Client: The target is a sugar kinase from Bacteroidales.

Target sequence: MDTYERLTKTKELAAYLQSYIIIKGSWSTVVTPEGNCYFNPTGNPGMATAGSGDVLTGILAALLAQGYTQEDACRLGVYVHGLAGDIAAEEKGEIGTTSSDLIDALPTAWKKLTETKGRFTKE

Starting minibinder: QNKLIIPYPVGLKDMIIADIEEKEDYLELTIVPANGGKPIIVKLDKEKIGESPEEIARELIYQIYGVEVEDDDDDETIENKIYNAKLLQ

Predicted starting complex, target first:
């Protein structure tokens, strides 16, 4: 199934189930129940390691438990997950990055995110 | 979008599908409850679900809530079955 076909089917499923769906990749995509797609700009190919998905799942659960909406949890979660992966890849190289390296990079990723002025909007 | 999609009666509004992984014989979905509860792993037999969103929804409802939706159940019946199953959880 090609990338366009996968996105189209995922949008239909999200609308049918009325659920947010995350399509994993080097740059993850958040598909909304309304048919919108948010293409995440963080992350790298080194994140295709065993346990990377479990790290993302934990981030999502933690954000939801803190009271973030589903949309905010998805968009922030994939962003910080990818940022942690980019930080880890910078230190270890993409090939050497492990899920433990992602977890270790999360505090730094959060700190960078909270220090960025106007970080998700222009103007 | 302009495309009309009539949602499944209850939907899965209280859950995020965090991953869909294709295996040889099944799809593996990682589901995160909106309340931040324990993630759920669901395996959907490819032959059983085909390419049908309805069959996917039925199988998800079965594995998450233990509810069997019959072919001739109307929307109200489906809604009641799921509502009652949630009360028991």
């Amino acid at each position: 199934m090609d990338t366009y076909e996968r996105l189209t089917k995922t949008k239909e499923l999200a609308a049918y189930l009325q659920s947010y769906i995350i399509i994993k990749g080097s740059w993850s995509t958040v598909v909304t129940p309304e048919g919108n797609c948010y293409f995440n700009p963080t992350g790298n190919p080194g994140m295709a390691t065993a346990g990377s998905g479990d790290v993302l799942t934990g981030i999502l659960a933690a954000l939801l438990a803190q009271g973030y909406t589903q949309e905010d949890a998805c968009r922030l979660g994939v962003y910080v997950h990818g940022l942690a992966g980019d930080i880890a890849a910078e230190e270890k190289g993409e090939i050497g990055t492990t899920s433990s390296d992602l977890i270790d990079a999360l505090p730094t990723a959060w700190k960078k995110l909270t220090e960025t002025k106007g970080r998700f909007t222009k103007e | 979008q302009n495309k009309l999609i009539i949602p499944y009666p209850v939907g899965l509004k209280d859950m995020i599908i965090a991953d869909i992984e294709e295996k040889e014989d099944y799809l593996e979905l990682t589901i995160v409850p909106a309340n931040g509860g324990k993630p759920i792993i669901v395996k959907l037999d490819k032959e059983k679900i085909g390419e049908s969103p309805e069959e996917i929804a039925r199988e998800l409802i079965y594995q998450i809530y233990g509810v069997e939706v019959e072919d001739d159940d109307d929307d109200e019946t489906i809604e009641n079955k799921i509502y009652n199953a949630k009360l028991l959880q």

Consultant: All structures and binding effects here are computed predictions rather than measurements.

Client: In which direction do the binder mutations Asp14Gln, Met15Phe and Ala34Lys push binding?

Consultant: Sharply downward, by prediction. Loop residue Ala34 rests against target Gln70, whereas lysine finds no steady partner, perhaps being too long. Positions 14 and 15 still only graze the target, and binder Ile5 loses its packing. The starting design remains the parent, our best so far.

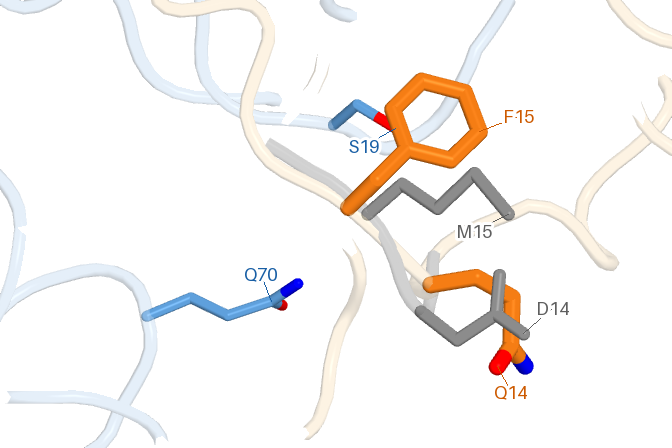
Met15Phe and Asp14Gln near target Ser19 and Gln70, with old side chains gray, new ones orange and target residues blue. Throughout, dashed lines are the polar contacts of just the one model drawn; the text counts only contacts that most of the models share.

Client: Is the Pro7Asp, Met15Tyr, Gly36Lys mutant worse at binding than the parent?

Consultant: Yes, it is predicted to be far worse, with no reliable placement on the target. In the parent, first-helix Pro7 meets target Gln18, and loop Gly36 skims target Ala61, Leu64 and Ala65. A charge may suit that nonpolar patch poorly, but no mutation can be singled out.

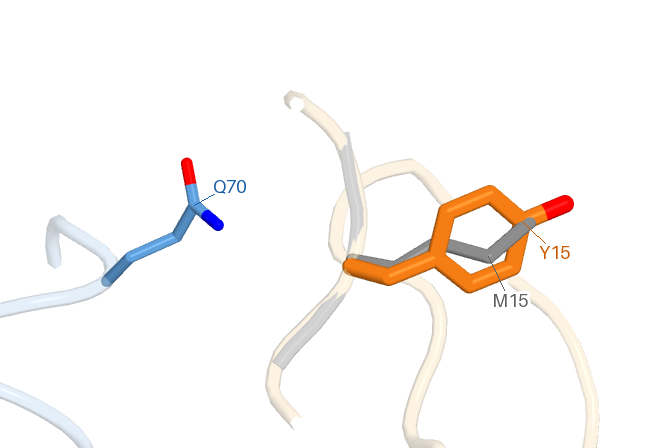
Met15Tyr beside target Gln70.

Client: What is your best estimate for Lys13His, Ile17Leu and Glu51Asp: do they strengthen, weaken or preserve binding?

Consultant: They weaken it greatly, by this prediction, and leave the bound arrangement uncertain. The parent's Lys13 contacts target Gln18 and Gln70, its strand residue Ile17 pairs backbones with target Tyr20 and Ile22, and its loop residue Glu51 forms a salt bridge with target Lys9. Leucine's weaker strand preference or aspartate's shorter reach could matter.

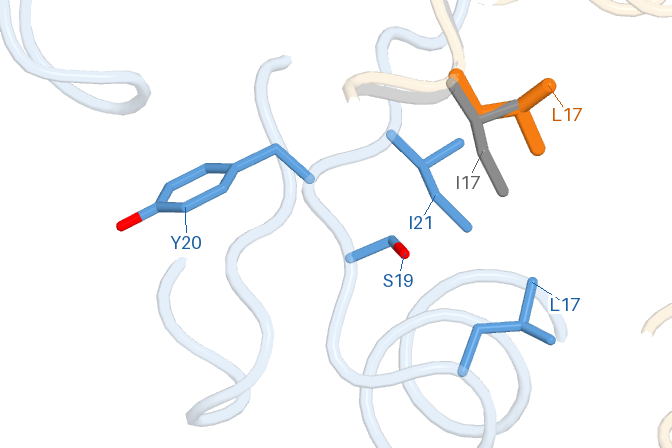
Ile17Leu among target Leu17, Ser19, Tyr20 and Ile21.

Client: My colleague thinks the Ile5Asn, Met15Phe mutant binds more poorly than the parent. Is that true?

Consultant: No, predicted binding is comparable, so the parent stays. Loop position 5 gives up its packing against target Glu12, Ala15 and Tyr16, which suggests those contacts are dispensable. Phenylalanine at 15, on the first strand, remains peripheral.

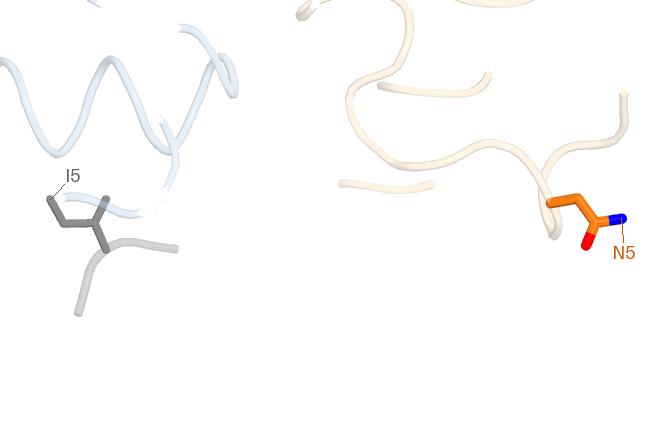
Ile5Asn, with the old binder laid onto the new pose.

Client: Briefly, what is the expected effect of Ile5Asn with Ile6Lys?

Consultant: They are expected to enhance binding, and this mutant becomes the parent. Asn5 again lacks a steady contact and Lys6 only brushes target Tyr16, as isoleucine does, but binder Leu4 now settles against that ring. A more polar loop may sit differently, though Lys6 is never tested alone.

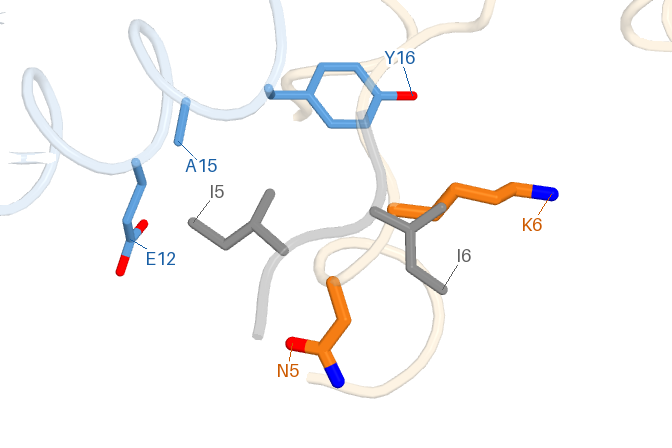
Ile5Asn and Ile6Lys near target Glu12, Ala15 and Tyr16.

Client: Do Gln1Ser, Pro9Ala and Gln63Lys strengthen or weaken the complex?

Consultant: They strengthen the modelled complex, and all three join the parent. In the first helix, Ala9 gains a contact with target Gln18 that Pro9 lacks, while binder Pro7 loses its own. Positions 1 and 63 make no lasting contact, and backbone hydrogen bonds to target Tyr16 and Leu17 disappear, so the contacts explain the gain poorly.

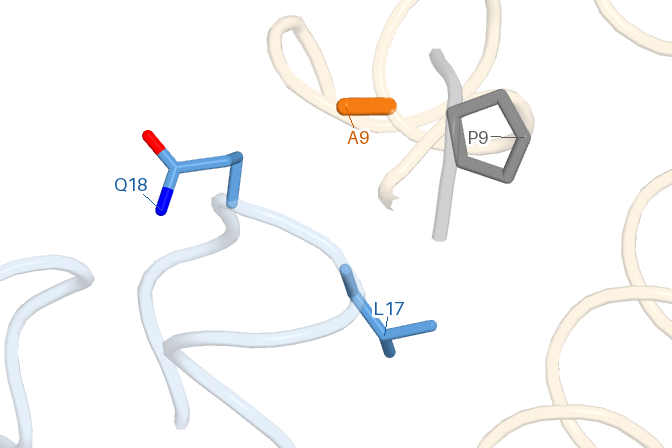
Pro9Ala near target Leu17 and Gln18, with the old binder laid onto the new pose.

Client: Which way do Met15Tyr, Glu51Asn and Glu54Thr push binding?

Consultant: Downward, in the prediction. Neutral Asn51 cannot keep the salt bridge to target Lys9, and the shorter Thr54, in the second helix, hardly reaches target Tyr16, where glutamate packs. Either loss could contribute, while Tyr15 stays at the margin.

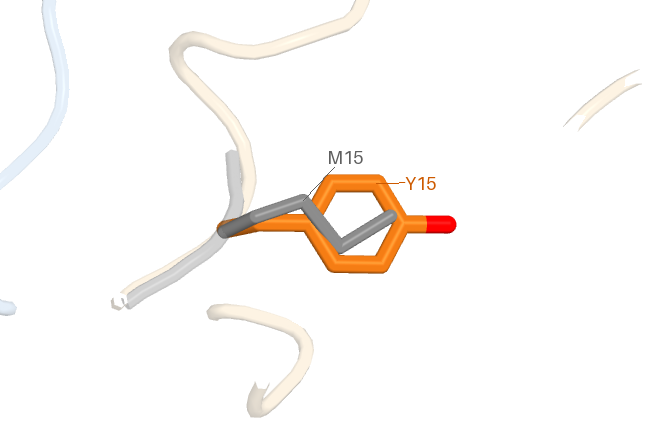
Met15Tyr on the binder.

Client: Is the Val32Ile, Glu54Phe mutant a worse binder than the parent?

Consultant: Yes, its computed binding is worse. On the second strand, Ile32 keeps valine's contacts with target Leu60 and Ala61 and adds Thr57 and Leu64. Phe54 still meets target Tyr16, though binder Ala9 leaves target Gln18. The contacts give no clear cause, and more packing need not help.

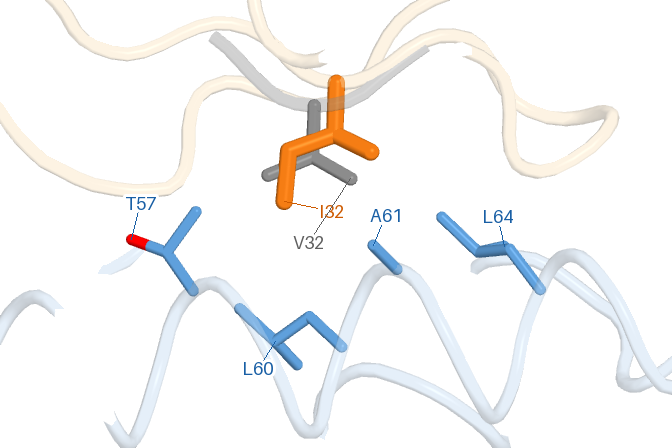
Val32Ile against target Thr57, Leu60, Ala61 and Leu64.

Client: Would you estimate that Ala18Val, Ala57Ile and Leu60Phe strengthen, weaken or preserve binding?

Consultant: They weaken it greatly, by this computed estimate. Val18 gains packing with target Leu56 and Leu60, Phe60 gains it with target Leu17, and Ile57 stays against target Tyr16. However, binder Glu51 loses its salt bridge and Glu54 its packing, so the added bulk may shift the second helix.

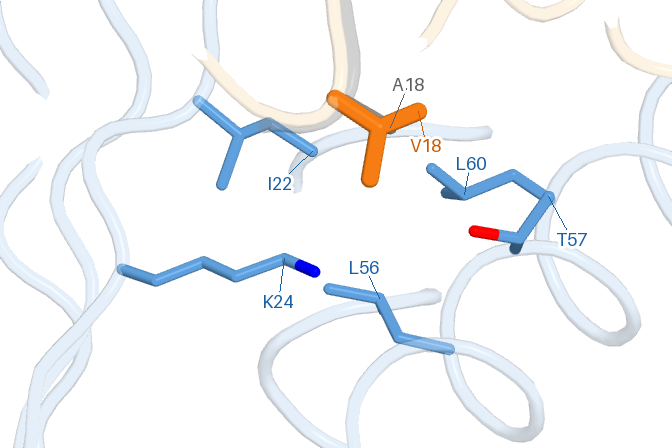
Ala18Val near target Ile22, Leu56, Thr57 and Leu60.

Client: Is the Leu12Phe, Ala34Leu, Glu54Lys mutant poorer than the parent, as my colleague suspects?

Consultant: Yes, far poorer in predicted binding. In the first helix, Phe12 keeps leucine's contact with target Leu17 but loses the backbone hydrogen bond to target Ser19. Leu34 reaches target Leu64 as well as Gln70, and Lys54 stays on target Tyr16. Crowding or the reversed charge might be responsible.

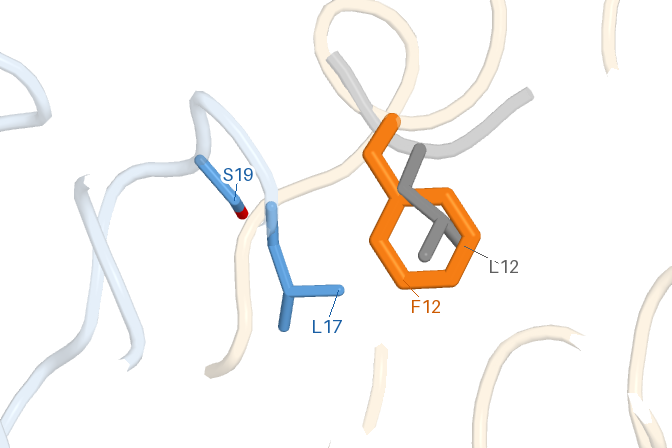
Leu12Phe beside target Leu17 and Ser19.

Client: For my report, what should I expect from Lys13Arg and Lys86Ile?

Consultant: Essentially no effect on binding is expected, and the parent stays. In its loop, Arg13 preserves lysine's charge, its packing with target Gln18 and its backbone hydrogen bond to target Gln70. Position 86, in the third helix, has no stable target contact either way.

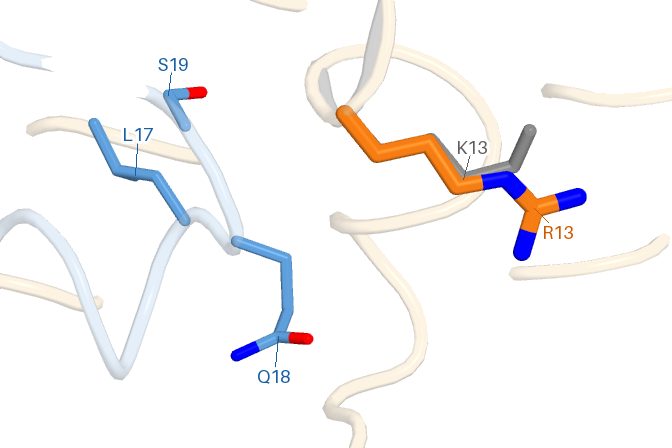
Lys13Arg near target Leu17, Gln18 and Ser19.

Client: Do Ile17Lys, Gly36Leu and Gly37Ile make the complex stronger or weaker?

Consultant: Much weaker, as modelled. Lys17 retains the backbone pairing and adds a hydrogen bond to target Ser19, and Leu36 leans on target Ala61. Yet binder Asp19 and Glu51 lose their salt bridges to target Lys24 and Lys9, and binder Ala34 leaves target Gln70. The loop may need its flexible glycines, or position 17 a nonpolar side chain.

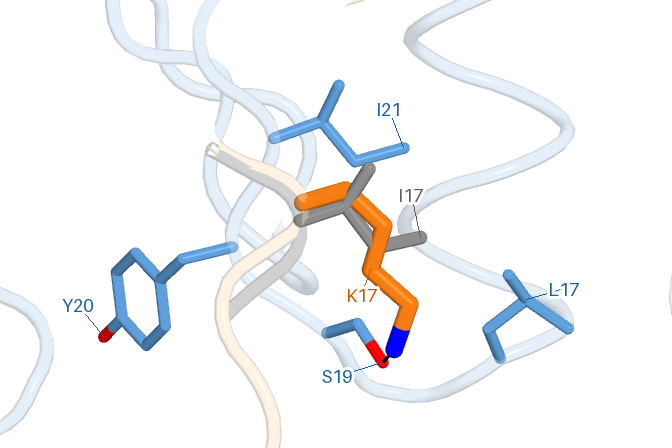
Ile17Lys among target Leu17, Ser19, Tyr20 and Ile21.

Client: In which direction do Ala34Lys and Ala57Gln move binding?

Consultant: Steeply downward, by prediction. Gln57 adds a hydrogen bond to target Tyr16 and packing with target Leu17, but Lys34 only grazes target Gln70. Binder Lys13 loses its hydrogen bond to that glutamine, and the Glu51 salt bridge breaks. Space may be tight around one or both alanines.

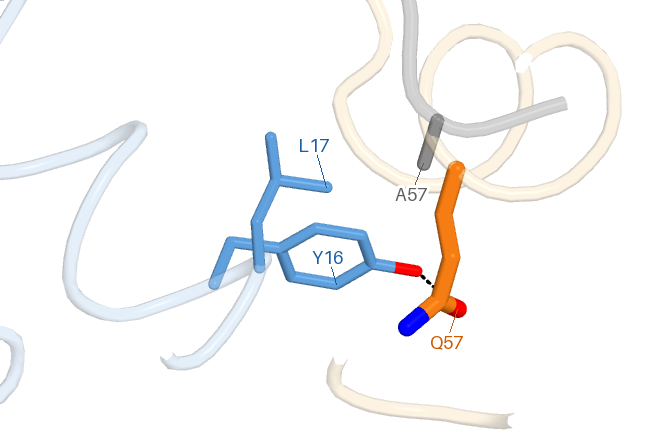
Ala57Gln beside target Tyr16 and Leu17.

Client: Does the Ile16Phe, Ile17Ser, Pro39Ser mutant bind worse than the parent?

Consultant: Yes, far worse in the prediction, and no dependable bound structure emerges. The parent's Ile16 nestles against target Leu64, Gln70 and Cys74, its Ile17 against target Ser19 and Ile21, and its loop residue Pro39 against target Thr57. Phenylalanine may not fit, and the serines offer less nonpolar surface.

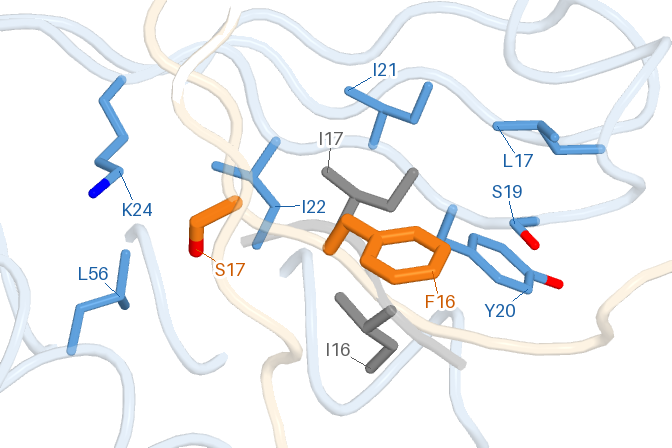
Ile16Phe and Ile17Ser near target Ser19, Tyr20, Ile21 and Ile22.

Client: By your best estimate, do Glu54Pro and Ile56Met strengthen, weaken or preserve binding?

Consultant: They are predicted to weaken it. Both second-helix positions keep their partners, target Tyr16 and Leu13 respectively, but binder Asp19 loses its salt bridge to target Lys24. A change in how the helix sits is possible, though the local contacts don't show it.

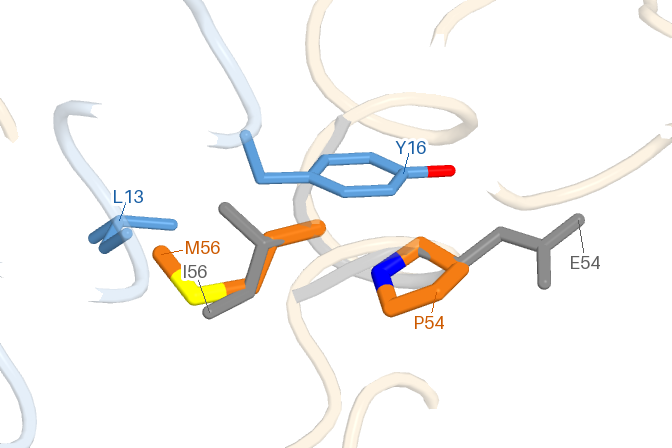
Ile56Met and Glu54Pro near target Leu13 and Tyr16.

Client: My colleague believes the Ile16Ser, Pro53Asp mutant binds less well than the parent. What is your opinion?

Consultant: Predicted binding is comparable, so neither mutation is kept. Ser16 trades isoleucine's packing for a hydrogen bond to target Gln70. In the second helix, Asp53 brings a like charge near target Glu12, but keeps target Tyr16 and gains Leu13. The gains and losses may cancel.

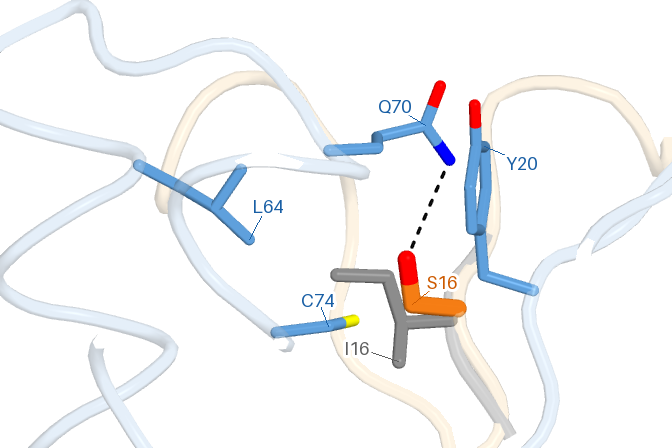
Ile16Ser among target Tyr20, Leu64, Gln70 and Cys74.

Client: Which design is best overall?

Consultant: The one carrying Gln1Ser, Ile5Asn, Ile6Lys, Pro9Ala and Gln63Lys. It is predicted to bind far better than the start, with a confidently modelled interface.

Its sequence: SNKLNKPYAVGLKDMIIADIEEKEDYLELTIVPANGGKPIIVKLDKEKIGESPEEIARELIYKIYGVEVEDDDDDETIENKIYNAKLLQ

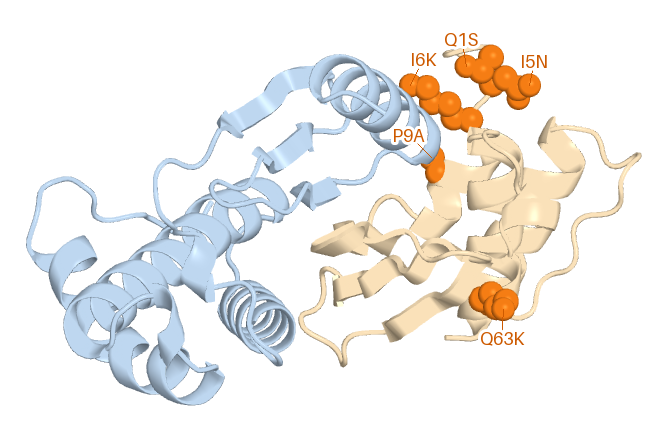
The final complex, with the target pale blue, the binder pale orange and side chains that differ from the start as orange spheres.

Client: What does this target want from a binder?

Consultant: The predictions favor a binder strand that pairs with the backbone of target Tyr20 and Ile22, with isoleucine at binder position 17. Around it, moderately sized nonpolar side chains cover the target's helices: binder Leu12 on Leu17, Ile56 on Leu13, and Val32 on Leu60 and Ala61. Binder position 16 packs as isoleucine, though serine is tolerated alongside Pro53Asp.

They also favor acidic binder residues at 19 and 51, facing target Lys24 and Lys9, since every mutant that loses either bridge fares worse. So does every mutant replacing binder Glu54, which lies against target Tyr16.

The predicted gains come from mutations outside this core, mostly near the binder's amino terminus. The predictions argue against enlarging binder Ala34, Ala57 or Gly36, and against adding bulk merely to gain contacts. Because the mutations always come in groups, each of these preferences remains an inference.